The target is an N-acetyltransferase from Eubacteriales.

Target sequence: MNFITEPGRIWLPGEDGKVLAEVTFPLDERGVAQIDHTFVDGSLRGQGMAGQLLAALAAHLRSEGIKASPVCSYALSWFQKHPDQQDLLA

Starting nanobody, numbered sequentially along the chain: QVQLVESGGGLVQPGGSLRLSCAASGFTLSDSSMTWVRQAPGKGPEWIAVIYGSEIHYRTDSTKGRFTISRDNAKNTLYLQMTSLKPEDTALYYCAKTLPGRPGFAYRGPGTQVTVSS

Predicted structure:
Amino acid sequence: MNFITEPGRIWLPGEDGKVLAEVTFPLDERGVAQIDHTFVDGSLRGQGMAGQLLAALAAHLRSEGIKASPVCSYALSWFQKHPDQQDLLA
Amino acid sequence: QVQLVESGGGLVQPGGSLRLSCAASGFTLSDSSMTWVRQAPGKGPEWIAVIYGSEIHYRTDSTKGRFTISRDNAKNTLYLQMTSLKPEDTALYYCAKTLPGRPGFAYRGPGTQVTVSS
């Protein structure tokens, strides 16, 4: 999956460049990623896209040494279901 | 209020170069995720490159290495430097802005035509 990683955002463009999926995680003053928004376009629902976004985010946070605070409900649930990733939580 | 105006297109021979400009007003380019998009005749739009802060991404290997996105913060202007142009690069080129949490482009310009004739 060809996600684009930007400061505080990982997203998937459609071929036309429109946002098909995204997760936002602005850093707070401590440098902790606040995972506050997850969006998946209806055309991609049922394909596990939100899970793929969170997995990509976790890999990104780990590679950068960044801890996270799951704010949105999908992120909270995802970390509960992935105990092996809970070491990323601030 | 927000306005994007492209320029720099035109007719060019294969192998030539062009620099497209996108002048922005009503917002600060360096605070935004900005995209160059093109649409060839009879085809759907395709994104070429995205820039946000220091992060730059290119969509396809066919334009990688030939097209360069950049930004001049003092002029609030986005650029697309195109080299080694091919007839298949013929398209309407426009810049566009996405916003987090909003599907599609929040704003786009009217575009500038690039025509590469053999």

All structures and binding changes described here come from computational prediction rather than measurement.

## Mutant 1

Q: What does Ser33Val, in the binder's CDR1, do?

A: It ranks far worse than the starting design, which remains the parent. Ser33 hydrogen-bonds to target Glu6, whereas the valine mutant cannot be placed reliably on the target. Losing the hydroxyl is a likely cause.

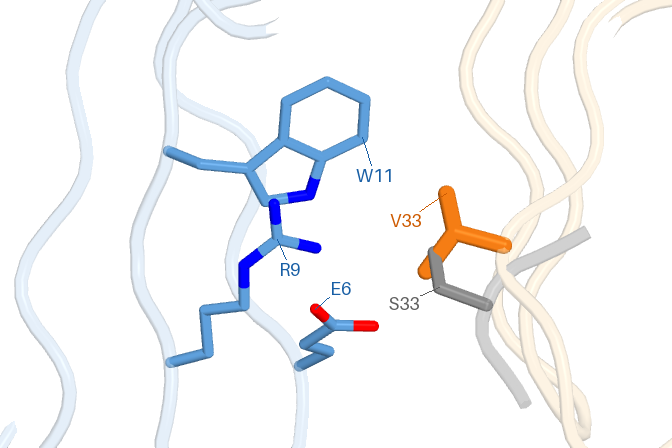
Ser33Val beside target Glu6, Arg9 and Trp11, with the old side chain gray, the new one orange and target residues blue. In every panel, a dashed line is a polar contact in that particular model; some don't hold up in repeat predictions, and the text doesn't count them.

## Mutant 2

Q: How does His57Val in CDR2 fare?

A: The calculation strongly disfavors it. His57 rests against target Ile4, but with valine no dependable binding mode emerges. A short, branched side chain may be a poor substitute for the flat ring.

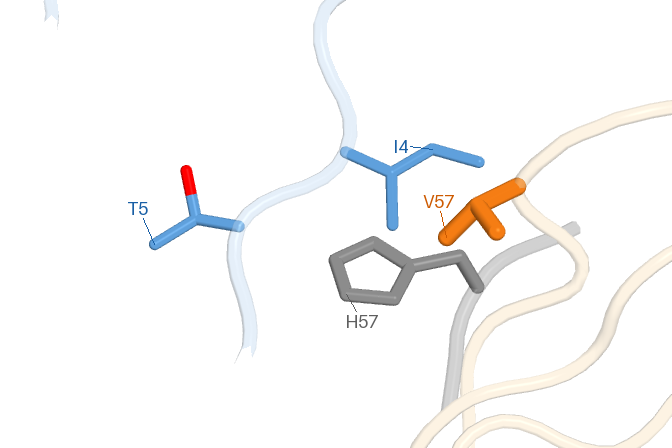
His57Val with target Ile4 and Thr5.

## Mutant 3

Q: What is the effect of Pro103Arg in CDR3?

A: It is predicted to be beneficial and becomes the parent. Arginine keeps proline's contact with target Phe39 and adds a main-chain hydrogen bond to the backbone of target Val19. Replacing proline frees an amide NH and relaxes the loop, which may allow that bond.

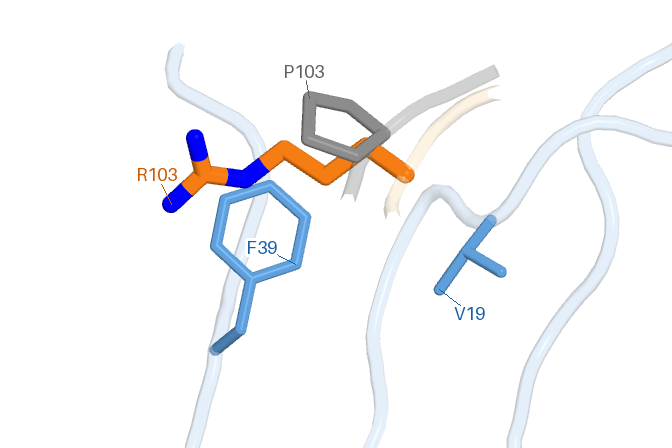
Pro103Arg with target Val19 and Phe39.

## Mutant 4

Q: What happens when Val50Tyr and Arg59Asn are combined in CDR2?

A: The pair ranks far below the parent. There, Val50 lies against target Ile4 and Arg59 grazes target Glu15, while the mutant's placement is uncertain. Crowding by tyrosine or loss of the positive charge could be responsible, but their effects cannot be separated.

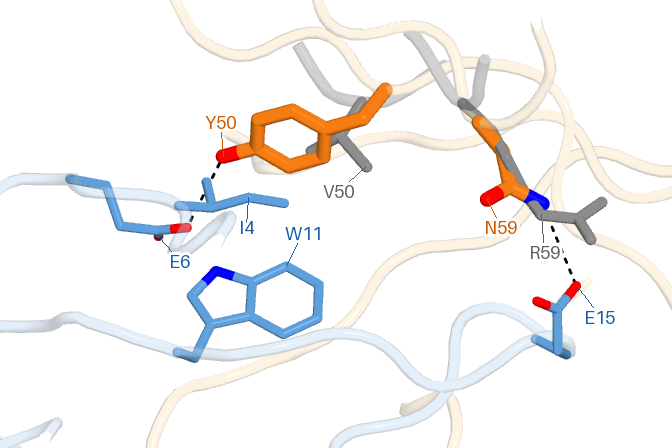
Val50Tyr and Arg59Asn with target Ile4, Glu6, Trp11 and Glu15.

## Mutant 5

Q: How does His57Tyr in CDR2 compare with the parent?

A: It ranks worse, so histidine stays. Tyrosine still meets target Ile4, and binder Thr98 gains contacts with target Trp11 and Val19, so the contacts do not explain the decline. The penalty is milder than valine's, suggesting that a ring suits this position.

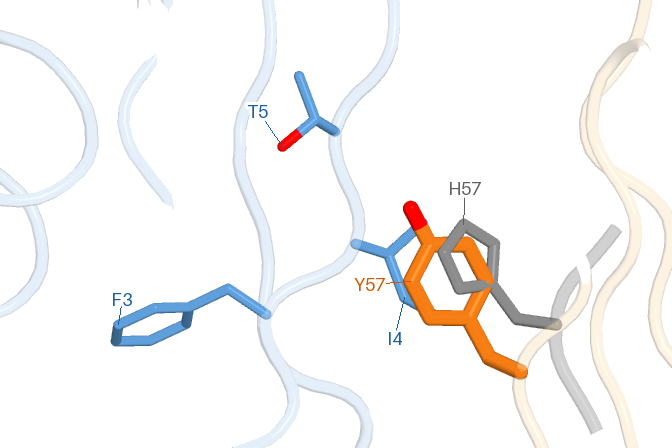
His57Tyr with target Phe3, Ile4 and Thr5.

## Mutant 6

Q: What do Thr98His and Phe105Leu do together in CDR3?

A: The modelled interaction gets much weaker. Position 98 trades its hydrogen bond to target Arg9 for contact with target Trp11 and a hydrogen bond to the backbone of target Gly17. Phe105 covers target Gly17 and Lys18, whereas leucine finds no lasting partner. Either loss could matter.

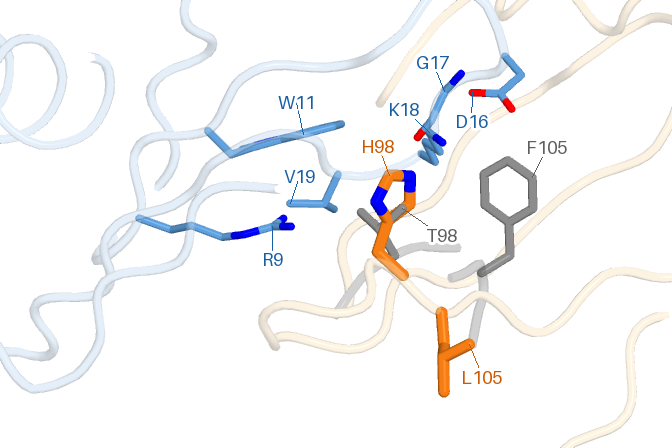
Thr98His and Phe105Leu with target Arg9, Trp11 and Asp16 through Val19.

## Mutant 7

Q: What follows from pairing Leu99Glu with Gly101Lys in CDR3?

A: This mutant ranks better, and both mutations carry forward. Lys101 retains glycine's backbone hydrogen bond to target Glu22, while its side chain lies along target Thr24 and His37 and forms a salt bridge with target Asp36. Glu99, like leucine, only brushes target Arg9, and also skims target Glu22. Lysine's reach and charge suit this acidic patch, but the gain belongs to the pair.

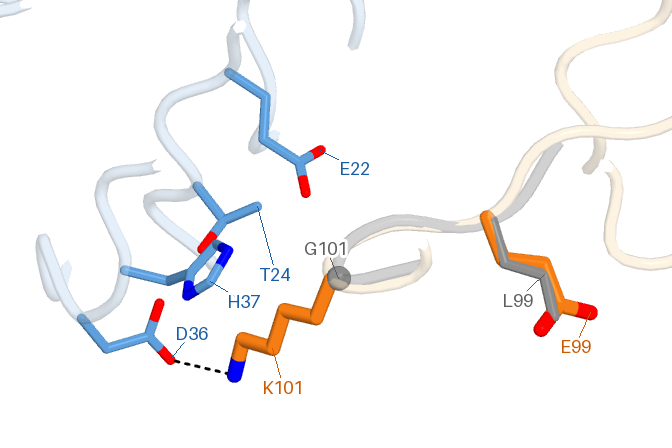
Gly101Lys and Leu99Glu with target Glu22, Thr24, Asp36 and His37.

## Mutant 8

Q: How does Glu99Asn in CDR3 affect the new parent?

A: It is predicted to be highly damaging. Asparagine keeps the faint contact with target Arg9 but not with target Glu22, and binder Arg103 loses its backbone bond to target Val19. Glu99 may help shape the loop or offer a favorable charge near Arg9, despite touching the target so little.

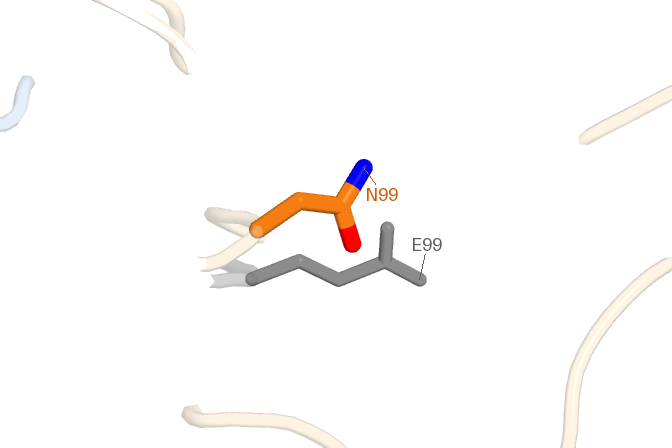
Glu99Asn, with no target residue near enough to be drawn.

## Mutant 9

Q: What does Arg59Tyr do in CDR2?

A: It ranks far worse. In this parent, Arg59 lies against target Glu15 and forms a salt bridge with it. The tyrosine mutant has no reliable predicted placement, plausibly because a neutral ring cannot replace that charge pairing.

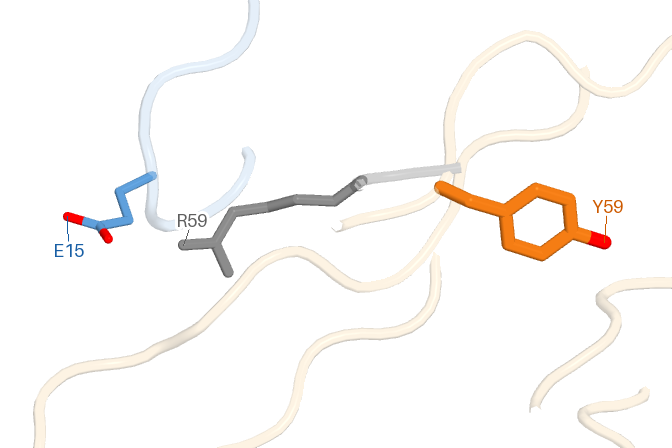
Arg59Tyr, overlaid on the parent's pose, with target Glu15.

## Mutant 10

Q: What comes of the CDR2 charge reversal Glu55Arg?

A: The calculation favors it, making this the new parent. Glu55 has no persistent target contact, and arginine only just reaches target Thr5. So slight a contact explains little, though a positive charge may better complement a binding site rich in acidic residues.

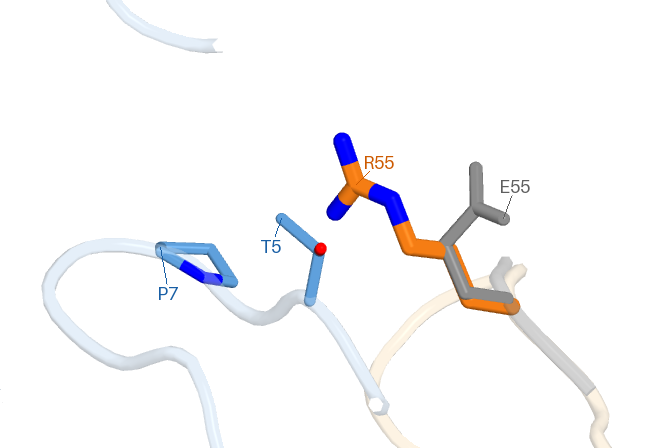
Glu55Arg with target Thr5 and Pro7.

## Mutant 11

Q: Where does Thr98Glu in CDR3 rank?

A: It falls far below the parent. Threonine hydrogen-bonds to target Arg9, and although glutamate could in principle pair with arginine, no convincing complex is predicted. The site may have too little room for a longer side chain.

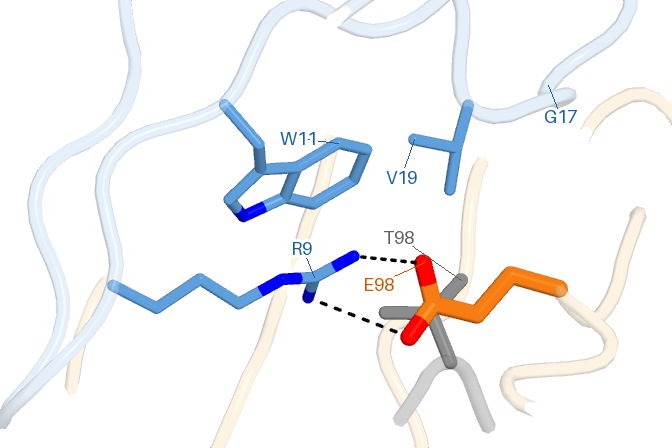
Thr98Glu with target Arg9, Trp11, Gly17 and Val19.

## Mutant 12

Q: What is predicted for Val50Trp in CDR2?

A: The modelled interaction weakens sharply. Tryptophan keeps valine's contacts with target Ile4 and Trp11 and adds target Glu6, but binder Arg59 no longer rests against target Glu15. The bulky ring may disturb its surroundings more than the extra contact repays.

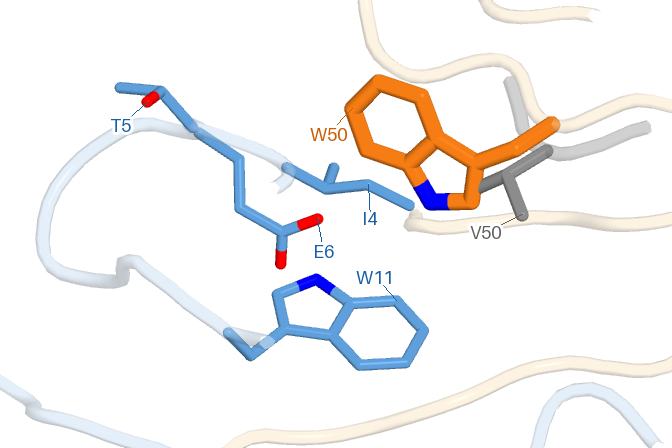
Val50Trp with target Ile4, Thr5, Glu6 and Trp11.

## Mutant 13

Q: How do Thr98Tyr and Lys101Ser fare together in CDR3?

A: They are predicted to be strongly deleterious. The binder's position becomes uncertain, whereas the parent has Thr98 bonded to target Arg9 and Lys101 engaging target Glu22, Thr24, Asp36 and His37. Tyrosine may be too large and serine cannot form the salt bridge, but neither mutation is tested alone.

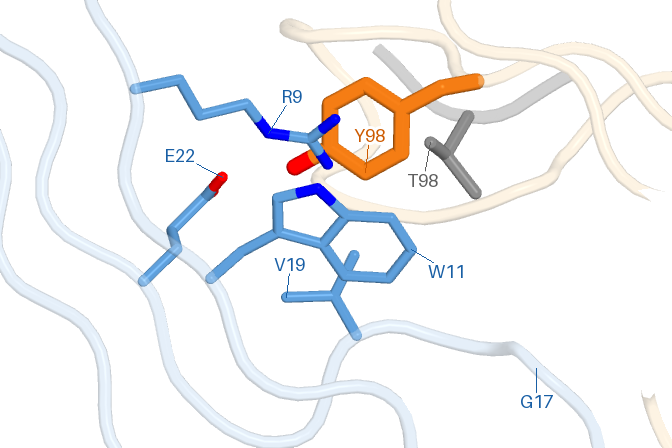
Thr98Tyr, overlaid on the parent's pose, with target Arg9, Trp11, Gly17, Val19 and Glu22.

## Mutant 14

Q: What about Arg55Ile in CDR2 with Phe105Leu in CDR3?

A: The combination ranks worse and is not kept. Position 55 exchanges a glancing contact with target Thr5 for packing against target Pro7, while Leu105 loses phenylalanine's hold on target Gly17 and Lys18. Elsewhere, binder Trp47 loses contacts with target Gly14, Glu15 and Gly17, while binder Val37, Pro45 and Thr98 gain target Asp16, Glu15 and Trp11, respectively. This suggests that the target loop settles differently, though either mutation could cause the decline.

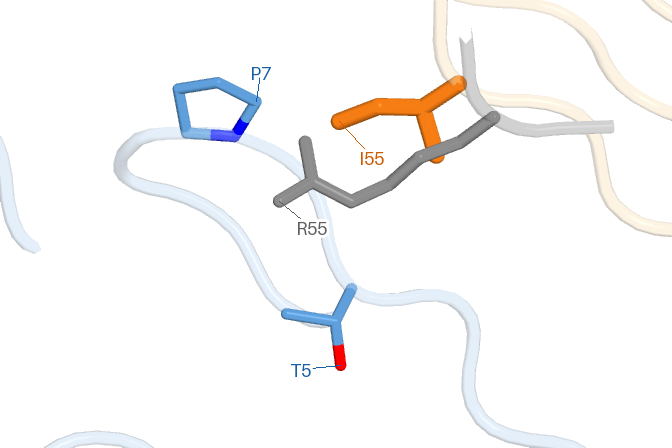
Arg55Ile with target Thr5 and Pro7.

## Mutant 15

Q: How does the design respond to Ser33Arg in CDR1?

A: The mutation is heavily disfavored by the calculation. Serine's hydrogen bond to target Glu6 gives way to a complex with no well-defined arrangement. Arginine's charge complements glutamate, so this result and the valine mutant together suggest a need for a small polar residue.

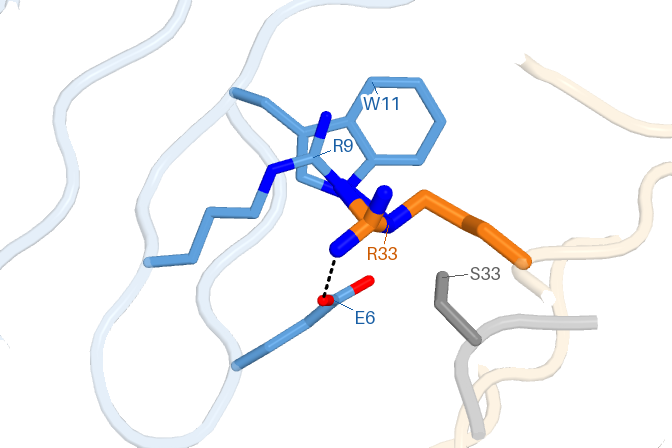
Ser33Arg with target Glu6, Arg9 and Trp11.

## Mutant 16

Q: What do Arg102Phe and Gly104Tyr do in CDR3?

A: Together they rank far worse. Position 102 only skims target Val19 and Glu22 with either residue, and Tyr104 loses glycine's light touch on target Lys18. These small differences do not explain the drop. The loop may depend on glycine's flexibility, arginine's charge or both.

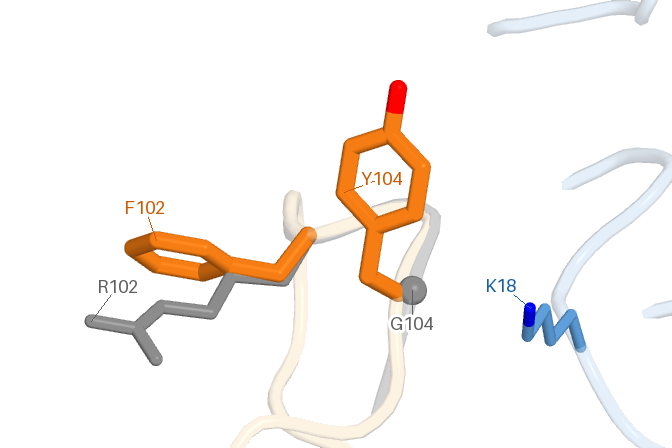
Arg102Phe and Gly104Tyr with target Lys18.

## Mutant 17

Q: What results from Lys101Ser with Arg102His in CDR3?

A: Predicted binding becomes much weaker, and the parent stands. Lys101 engages target Glu22, Thr24, Asp36 and His37, and Arg102 brushes target Val19 and Glu22, but the mutant cannot be positioned with confidence. Both mutations remove positive charge near acidic residues, a plausible cause that singles out neither.

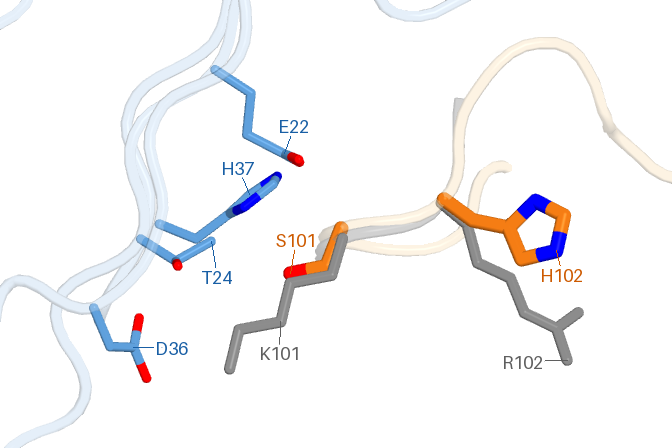
Lys101Ser and Arg102His with target Glu22, Thr24, Asp36 and His37.

## The final design

Mutant 10 is the best overall, carrying Glu55Arg, Leu99Glu, Gly101Lys and Pro103Arg. It ranks far better than the start, and its interface is predicted with confidence.

Final sequence: QVQLVESGGGLVQPGGSLRLSCAASGFTLSDSSMTWVRQAPGKGPEWIAVIYGSRIHYRTDSTKGRFTISRDNAKNTLYLQMTSLKPEDTALYYCAKTEPKRRGFAYRGPGTQVTVSS

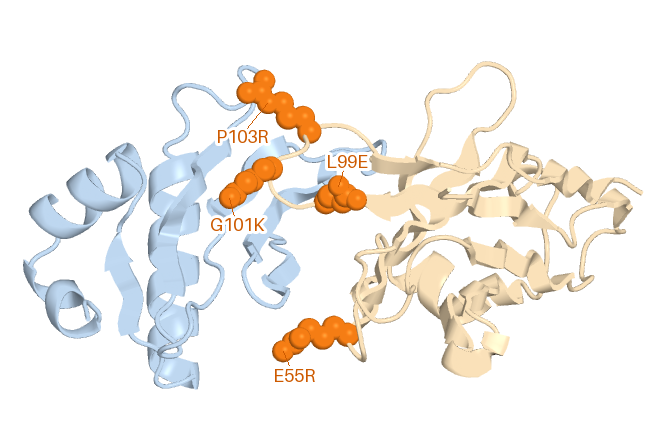
The final complex, with the target pale blue, the binder pale orange and side chains that differ from the start as orange spheres.

## What this target wants

In CDR3, the predictions favor a long, positive side chain at 101, reaching target Asp36, alongside glutamate at 99. They prefer arginine to proline at 103, where the backbone pairs with target Val19. Positive charge is also favored in CDR2, at 59 opposite target Glu15 and at the peripheral position 55.

Elsewhere, the favored residues appear to be those that fit closely. The small hydroxyl side chains of Ser33 and Thr98 bond to target Glu6 and Arg9, respectively. Compact, hydrophobic Val50 meets target Ile4 and Trp11, the His57 ring meets target Ile4, and aromatic Phe105 covers target Gly17 and Lys18, although Phe105 is only varied alongside other mutations. Several unvaried binder residues complete the modelled interface: framework Pro45 and Trp47 against target Pro13 through Gly17, Tyr52 against target Glu6 and Pro7, and Pro100 against target Arg9.

The predictions argue against enlarging positions 33, 50 or 98, even when the new residue offers a complementary charge or an extra contact. They also disfavor the mutants that strip positive charge from 59, 101 or 102. Lightly contacting CDR3 residues such as Glu99 deserve care too, since little contact with the target does not make a position free to change.